# Fitting a minibinder to an H/ACA complex protein

How does a small helical protein grip a surface where greasy side chains lie among charged ones? It must bury nonpolar surface without stranding a charge away from water or a partner. That is the problem posed by this site on the putative H/ACA ribonucleoprotein complex subunit 2-like protein of Caenorhabditis.

The target sequence: MGKRNLDETMNESAVSEIAEDVAALTTEKDEYQALCELVNPIAQPLANRKLAKKVYKLIKKAAAGEKTLREGIKDVQKELRKNEKGICILAGNVSPIDVYSHIPAICEEKEIPYVYIPSREQLGLAVGHRRPSILIFVKPSADFQELYDEVAETLHHLTVDAA

The starting binder, 71 residues with two helices: GGEEEEALEEEDEIIFEMQMRLALLMILRNAYREEGNEEMAQEVQEAFDRLARETMKRVRKRYGLEVDDDQ

Modelled complex:
Amino acid sequence: MGKRNLDETMNESAVSEIAEDVAALTTEKDEYQALCELVNPIAQPLANRKLAKKVYKLIKKAAAGEKTLREGIKDVQKELRKNEKGICILAGNVSPIDVYSHIPAICEEKEIPYVYIPSREQLGLAVGHRRPSILIFVKPSADFQELYDEVAETLHHLTVDAA
Amino acid sequence: GGEEEEALEEEDEIIFEMQMRLALLMILRNAYREEGNEEMAQEVQEAFDRLARETMKRVRKRYGLEVDDDQ
Repeated sequence: MGKRNLDETMNESAVSEIAEDVAALTTEKDEYQALCELVNPIAQPLANRKLAKKVYKLIKKAAAGEKTLREGIKDVQKELRKNEKGICILAGNVSPIDVYSHIPAICEEKEIPYVYIPSREQLGLAVGHRRPSILIFVKPSADFQELYDEVAETLHHLTVDAA
Repeated sequence: GGEEEEALEEEDEIIFEMQMRLALLMILRNAYREEGNEEMAQEVQEAFDRLARETMKRVRKRYGLEVDDDQ
């Protein structure tokens, strides 16, 4: 019998210790806020919880289509060079952050909406895999056009106000 | 109508919360590894794997998403 999760086969001592350590990460705040506090300060604009939920929903819809999502620095830069319409999503807990710090500048130059999400771990899970992801580009599609437009408009106001 | 839409939004909230917990478990696992506590890191990894399977099952049902189980 293997130990497979918190409530399946783990002994009470290990389960209790894991639960205490997770609680310590989130002391007196929700889990989203705890993740935001691990973000690099220059990762701006950073999505609030409401926006992040919409962004993750958008990513999941785009991943289901497979032709509307690009992942990783190389593939996203290729899309940016093509002047394709889209939304760019970056992870805020990357170190060193200068691996992709040129991406926001390109997005601003080309007027492409962009946003940071707190954790590369969340971003990878939203795409549909366990490995972390640091950079996503979502292309518009009739399948999720309304959600896409809503997110893009929100991000436009965030980046315009920050400028 | 509206009852189905509310159920879908509730499911989206559940999925979002599960994915946040998965991210916290990965952070915790990495912290145990950095301390050299491989026994607890393995316990956390197993908890992550179980929750990840449940989460991805919900995501597949909700969005029709094909899941990459590659590590």

Every structure and binding effect here comes from computer prediction, not measurement. Each mutant changes the binder and is compared with the reference, the best design so far.

## Y63→L

Y63, on helix 2, lies against target K57, K60 and K61. Does leucine retain, exceed or fall short of the reference's binding?

It is predicted to fall far short. No reliable pose emerges, but the ring probably suits the lysines' long carbon stems better.

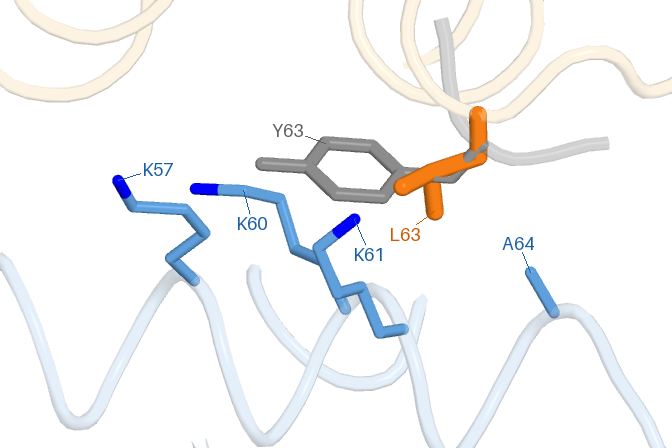
Y63→L by target K57, K60, K61 and A64, with the old side chain gray, the new orange and the target blue. The close-ups each come from a single predicted structure, whose polar contacts are dashed; the text goes by what most predictions agree on, which may be fewer bonds.

## Y32→F and Y63→W

Binder Y32, on helix 1, grazes target E17 and D21, while Y63 covers the lysines. We need binding at least as good as the reference's: does this pair clear that bar?

No, it is predicted to fall short. F32 has no steady contact, W63 keeps only K60, and binder Q19 loses its hydrogen bond to K60. Tryptophan may fit poorly, though the changes are confounded.

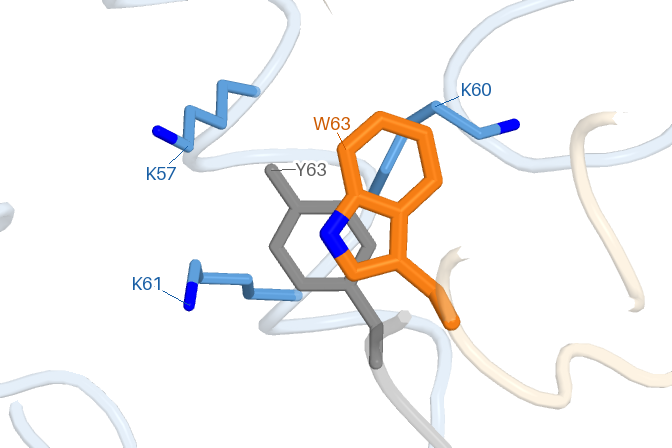
Y63→W by target K57, K60 and K61.

## A52→F

Binder A52, on helix 2, just reaches target R130. What does phenylalanine do to complex formation?

It is predicted to favor it. The ring rests on target L125 and R130, plausibly filling space alanine left empty. This mutant becomes the reference.

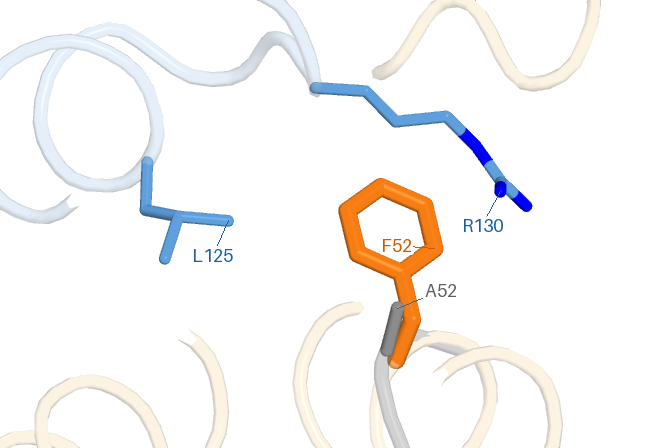
A52→F by target L125 and R130.

## Y32→F

In this reference, binder Y32 hydrogen-bonds to target D21. Does phenylalanine bring stronger binding?

No, predicted binding is about equal, so the reference stays. F32 has no lasting contact, suggesting that the bond adds little and that W63 caused the earlier loss.

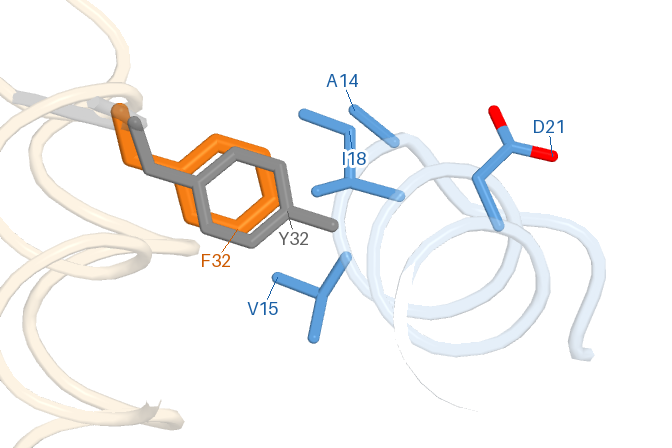
Y32→F near target A14, V15, I18 and D21.

## M26→Y and Y32→W

M26, on helix 1, touches target E121 and L125, and binder Y32 still bonds to D21. Which way do tyrosine and tryptophan push binding?

Upward, in the prediction, and both are carried forward. Y26 lies against E121 and P132, W32 finds no steady partner, and binder F16 gains a backbone hydrogen bond to target Q122. Rings often pack well on proline, but this pair cannot assign credit.

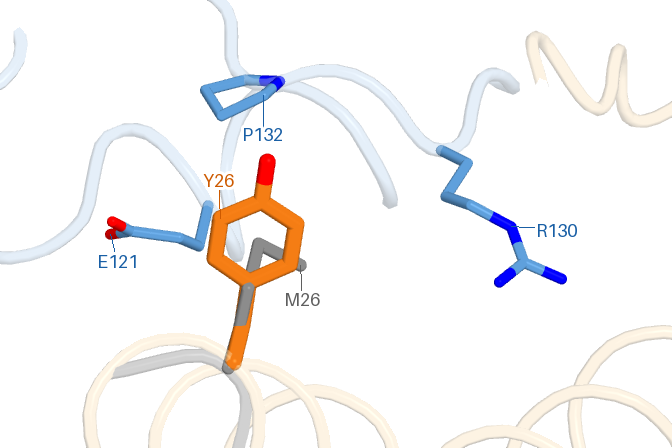
M26→Y by target E121, R130 and P132, with the old binder overlaid on the new pose.

## L28→W and A31→S

On helix 1, L28 touches target A19, and A31 brushes V15 and I18. Do tryptophan and serine retain, exceed or fall short of the reference's binding?

They are predicted to fall far short. W28 reaches I18 and V22, S31 makes no steady contact, and the Q122 bond goes. Bulk or polarity may be responsible.

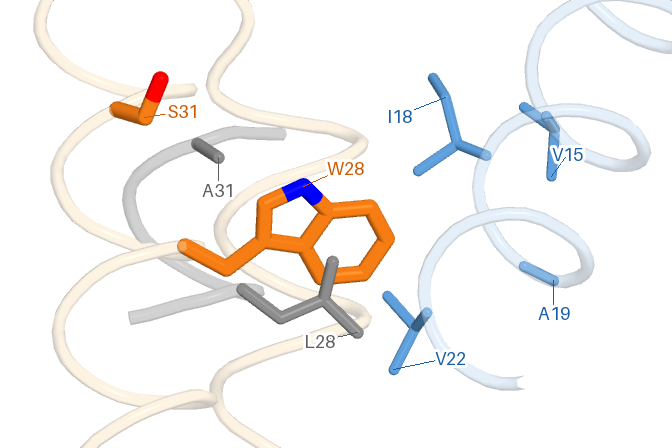
L28→W and A31→S by target V15, I18, A19 and V22.

## R21→Y and I27→H

On helix 1, R21 forms a salt bridge with target E31, and I27 sits against L38 and E121. Do tyrosine and histidine at least match the reference?

No, predicted binding is far weaker. Y21 touches V22 and H27 keeps only L38. Losing the charge pair, or placing a polar ring against leucine, could explain it.

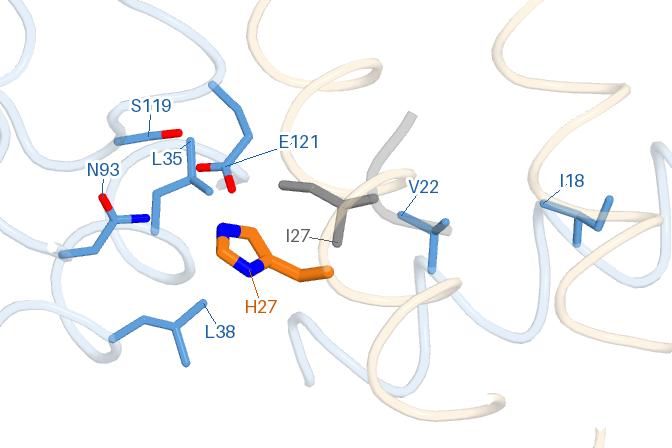
I27→H, with target residues including L35, L38 and E121.

## V67→T

V67, in the tail, skims target G128. How does threonine affect complex formation?

It is predicted to hinder it. T67 settles on G128 while the distant Q122 bond disappears, and the local contacts offer no clear reason.

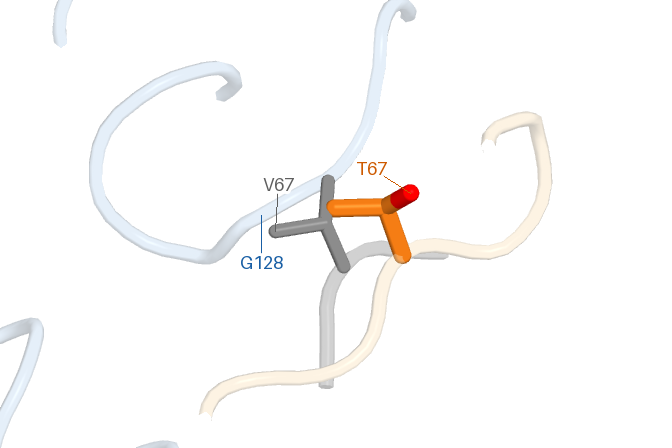
V67→T by target G128, with the old binder overlaid.

## F16→N and Y26→Q

F16, on helix 1, nestles among target Y32, R49, A52, K53 and Y56, while Y26 covers E121 and P132. Do these amides strengthen binding?

No, it is predicted to weaken. N16 hydrogen-bonds to K60, and Q26 to R130's backbone, but binder E13 loses its bridge to R49. The new bonds apparently cannot repay the lost aromatic packing.

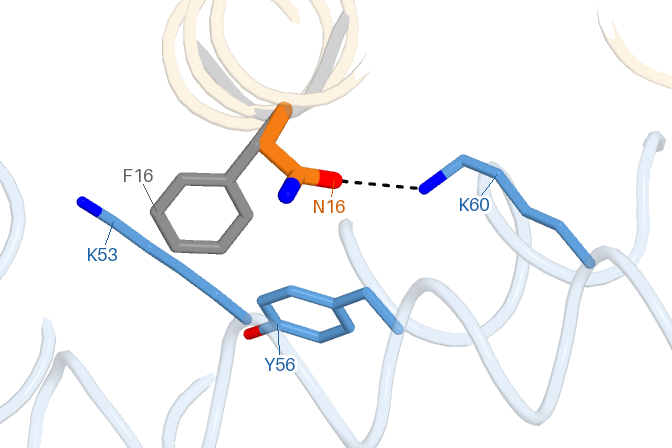
F16→N by target K53, Y56 and K60, with the old binder overlaid.

## E34→S

E34, on helix 1, has no steady target contact. Which way does serine push binding?

Downward, by prediction. S34 also has no partner, and the Q122 bond is lost. Contacts leave this unexplained.

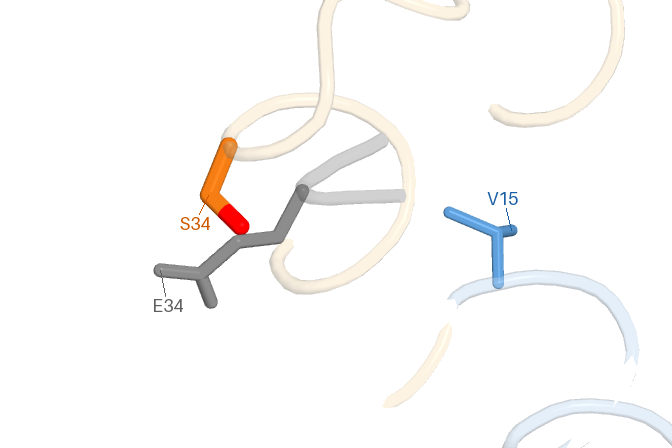
E34→S near target V15.

## E34→I and D69→Y

E34 has no partner, and D69, in the tail, grazes target R130. Do isoleucine and tyrosine retain, exceed or fall short of the reference's binding?

They are predicted to retain it, and the reference stands. Neither holds a contact, and neither original charge seems essential.

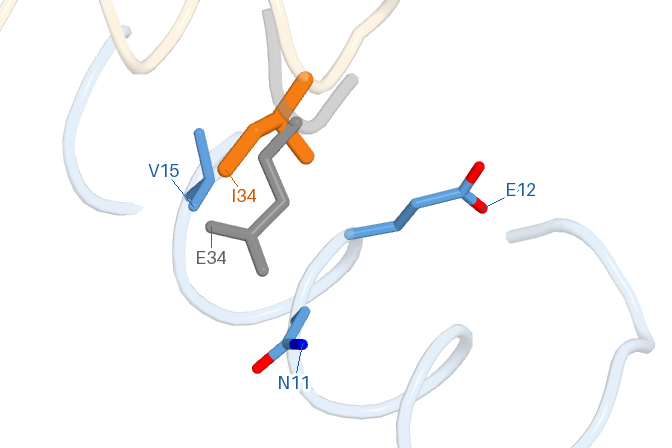
E34→I near target N11, E12 and V15.

## V59→M

V59, on helix 2, makes no lasting target contact in this reference. Is methionine at least as good?

No, it is predicted to be far worse. M59 reaches target K60 and A126, but Q19 loses its packing on L125, A23 leaves E121, and the Q122 bond goes. The longer chain may wedge helix 1 away.

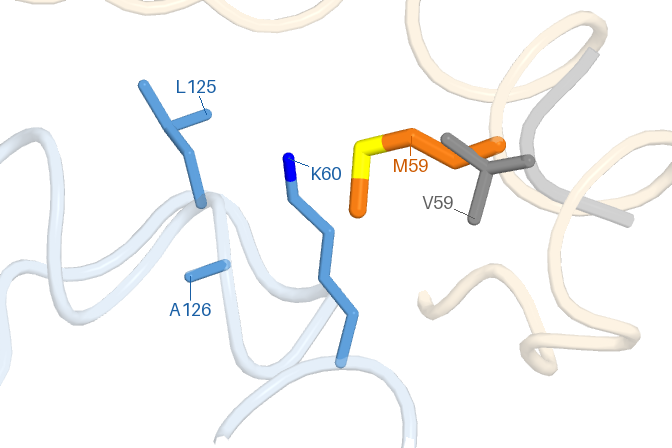
V59→M by target K60, L125 and A126.

## E35→Q

E35, on helix 1, only brushes target V15. What does glutamine do to complex formation?

It is predicted to leave it about the same, so it is not kept. Q35 has no steady contact, and this peripheral charge probably matters little.

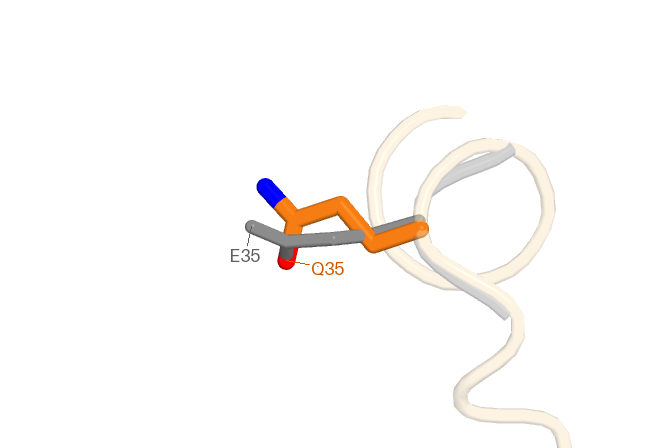
E35→Q with the old binder overlaid and no target residue close enough to draw.

## F48→W

F48, on helix 2, lightly touches target R130. Does tryptophan bind more strongly?

No, predicted binding weakens. W48 lies against R130, but binder A23 loses E121 and Q122. The larger ring may disturb how helix 1 sits.

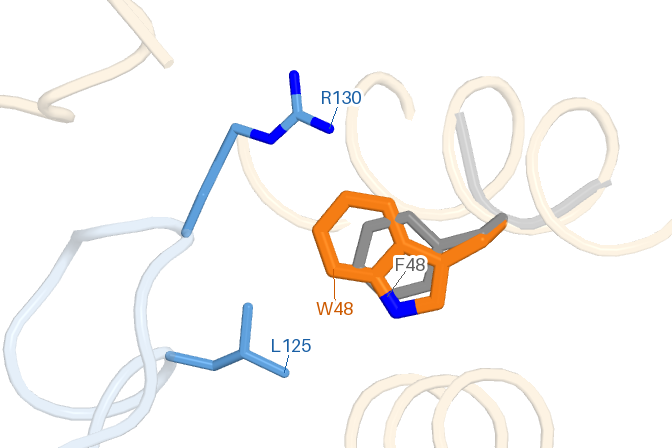
F48→W by target L125 and R130, with the old binder overlaid.

## Y26→M

Y26 rests on target E121 and P132. Which way does restoring methionine push binding?

Downward, as modelled. M26 trades P132 for L125, and the Q122 bond disappears. With W32 held constant, this isolates a benefit of tyrosine, probably its packing on proline.

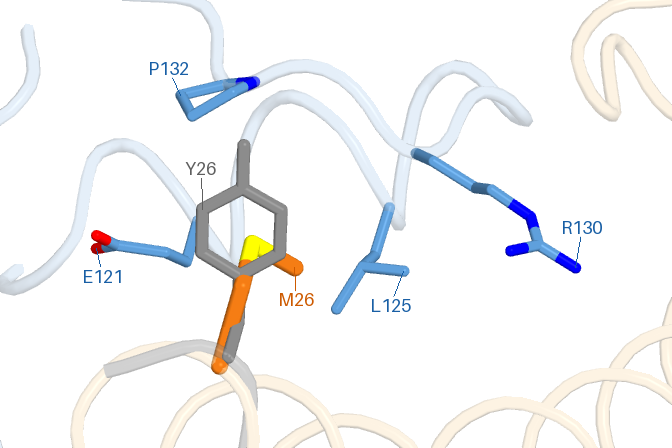
Y26→M by target E121, L125, R130 and P132, with the old binder overlaid.

## E13→A and D70→E

E13, on helix 1, bridges target R49 and K53, while D70, in the tail, has no steady partner. Does this pair retain, exceed or fall short of the reference's binding?

It is predicted to fall far short. A13 loses the salt bridges and E70 merely grazes R130. The missing charge is the likelier cause, though it is not tested alone.

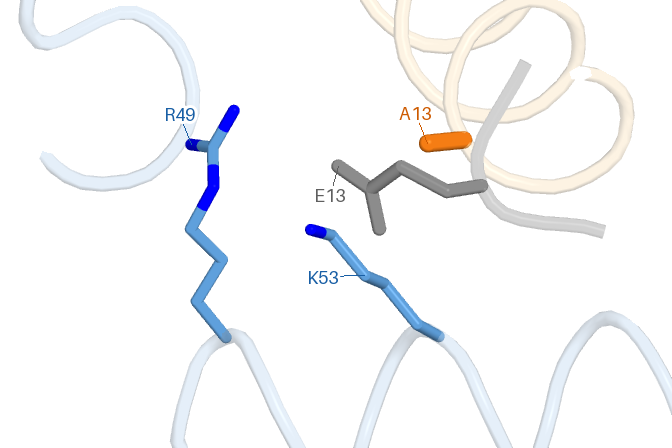
E13→A by target R49 and K53.

## E17→K and R21→F

On helix 1, binder E17 pairs with target R49, and R21 with target E31. Do lysine and phenylalanine keep up with the reference?

No, predicted binding falls far behind. Neither holds a contact, the pose shifts, and Y26 leaves P132. Beyond the lost salt bridges, K17 may be repelled by R49.

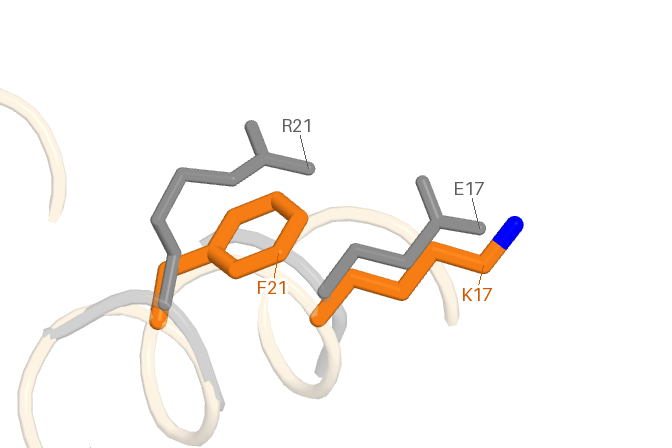
E17→K and R21→F with the old binder overlaid and no target residue close enough to draw.

## I27→L and E34→L

I27 sits against target L38 and E121, while E34 has no partner. How does leucine at both affect complex formation?

It is predicted to hinder it greatly. L27 only skims L35, L38 and E121, and L34 makes no steady contact. Isoleucine's shape may matter, but position 34 could share the blame.

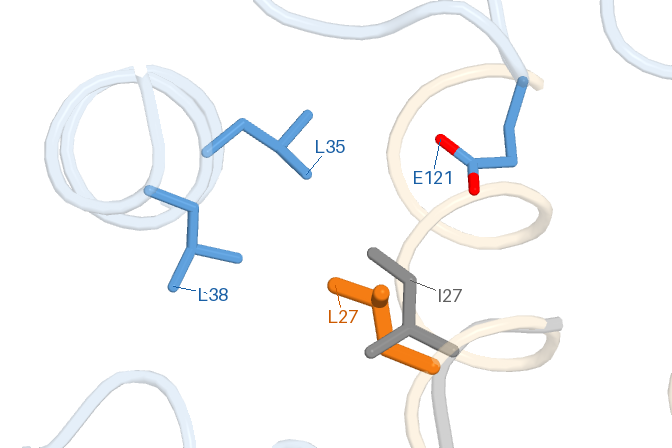
I27→L by target L35, L38 and E121, with the old binder overlaid.

## L22→A

L22, on helix 1, presses on target L125. Does alanine bring stronger binding?

Yes, stronger binding is predicted, and this mutant becomes the reference. A22 hardly reaches L125, but binder F48 now packs there and F52 gains target H129. Trimming the leucine seems to let the rings settle in, even though binder R53 approaches the like-charged R130.

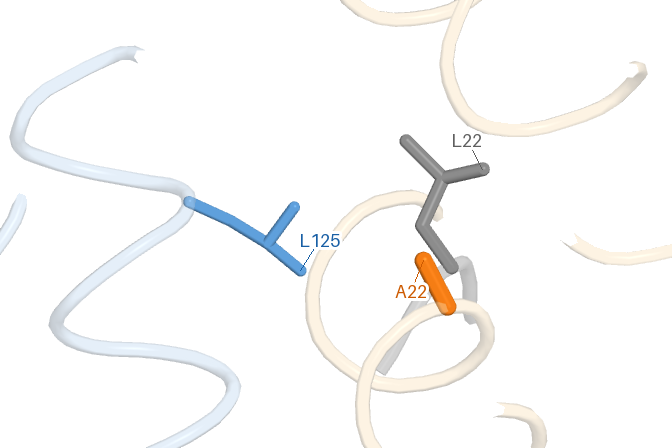
L22→A by target L125.

## What this target wants

The best design carries L22→A, M26→Y, Y32→W and A52→F. It is predicted to bind far better than the start, with a confidently modelled interface.

Its sequence: GGEEEEALEEEDEIIFEMQMRAALLYILRNAWREEGNEEMAQEVQEAFDRLFRETMKRVRKRYGLEVDDDQ

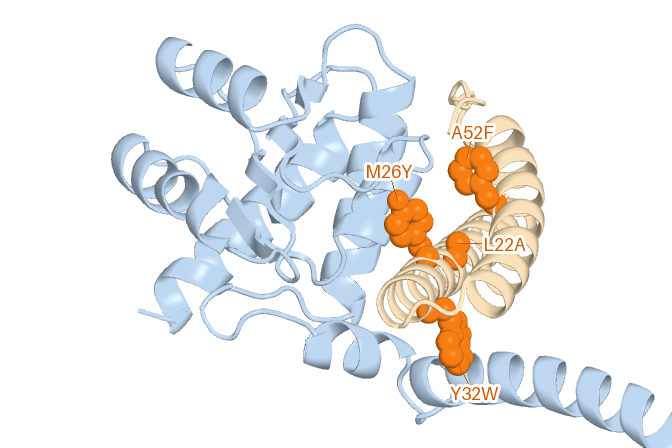
The final complex, with the target pale blue, the binder pale orange and changed side chains as orange spheres.

The predictions favor well-fitted rings on the binder: F52 and F48 over target L125 and R130, with a small residue at 22 apparently making room; Y26 against P132; and Y63 along the lysines. They also favor keeping F16 in its pocket, I27 against L38, and the charges of E13 and E17 facing target R49 and K53 and of R21 facing E31, although the evidence for these comes from paired changes.

They disfavor extra bulk at 48 and 59, leucine or tryptophan at 63, and trading buried rings for small polar groups. Positions 32, 35 and 69 appear tolerant, while 34 is sensitive to some substitutions despite having no steady contact. A new contact seems to pay only when the rest of the interface stays well seated.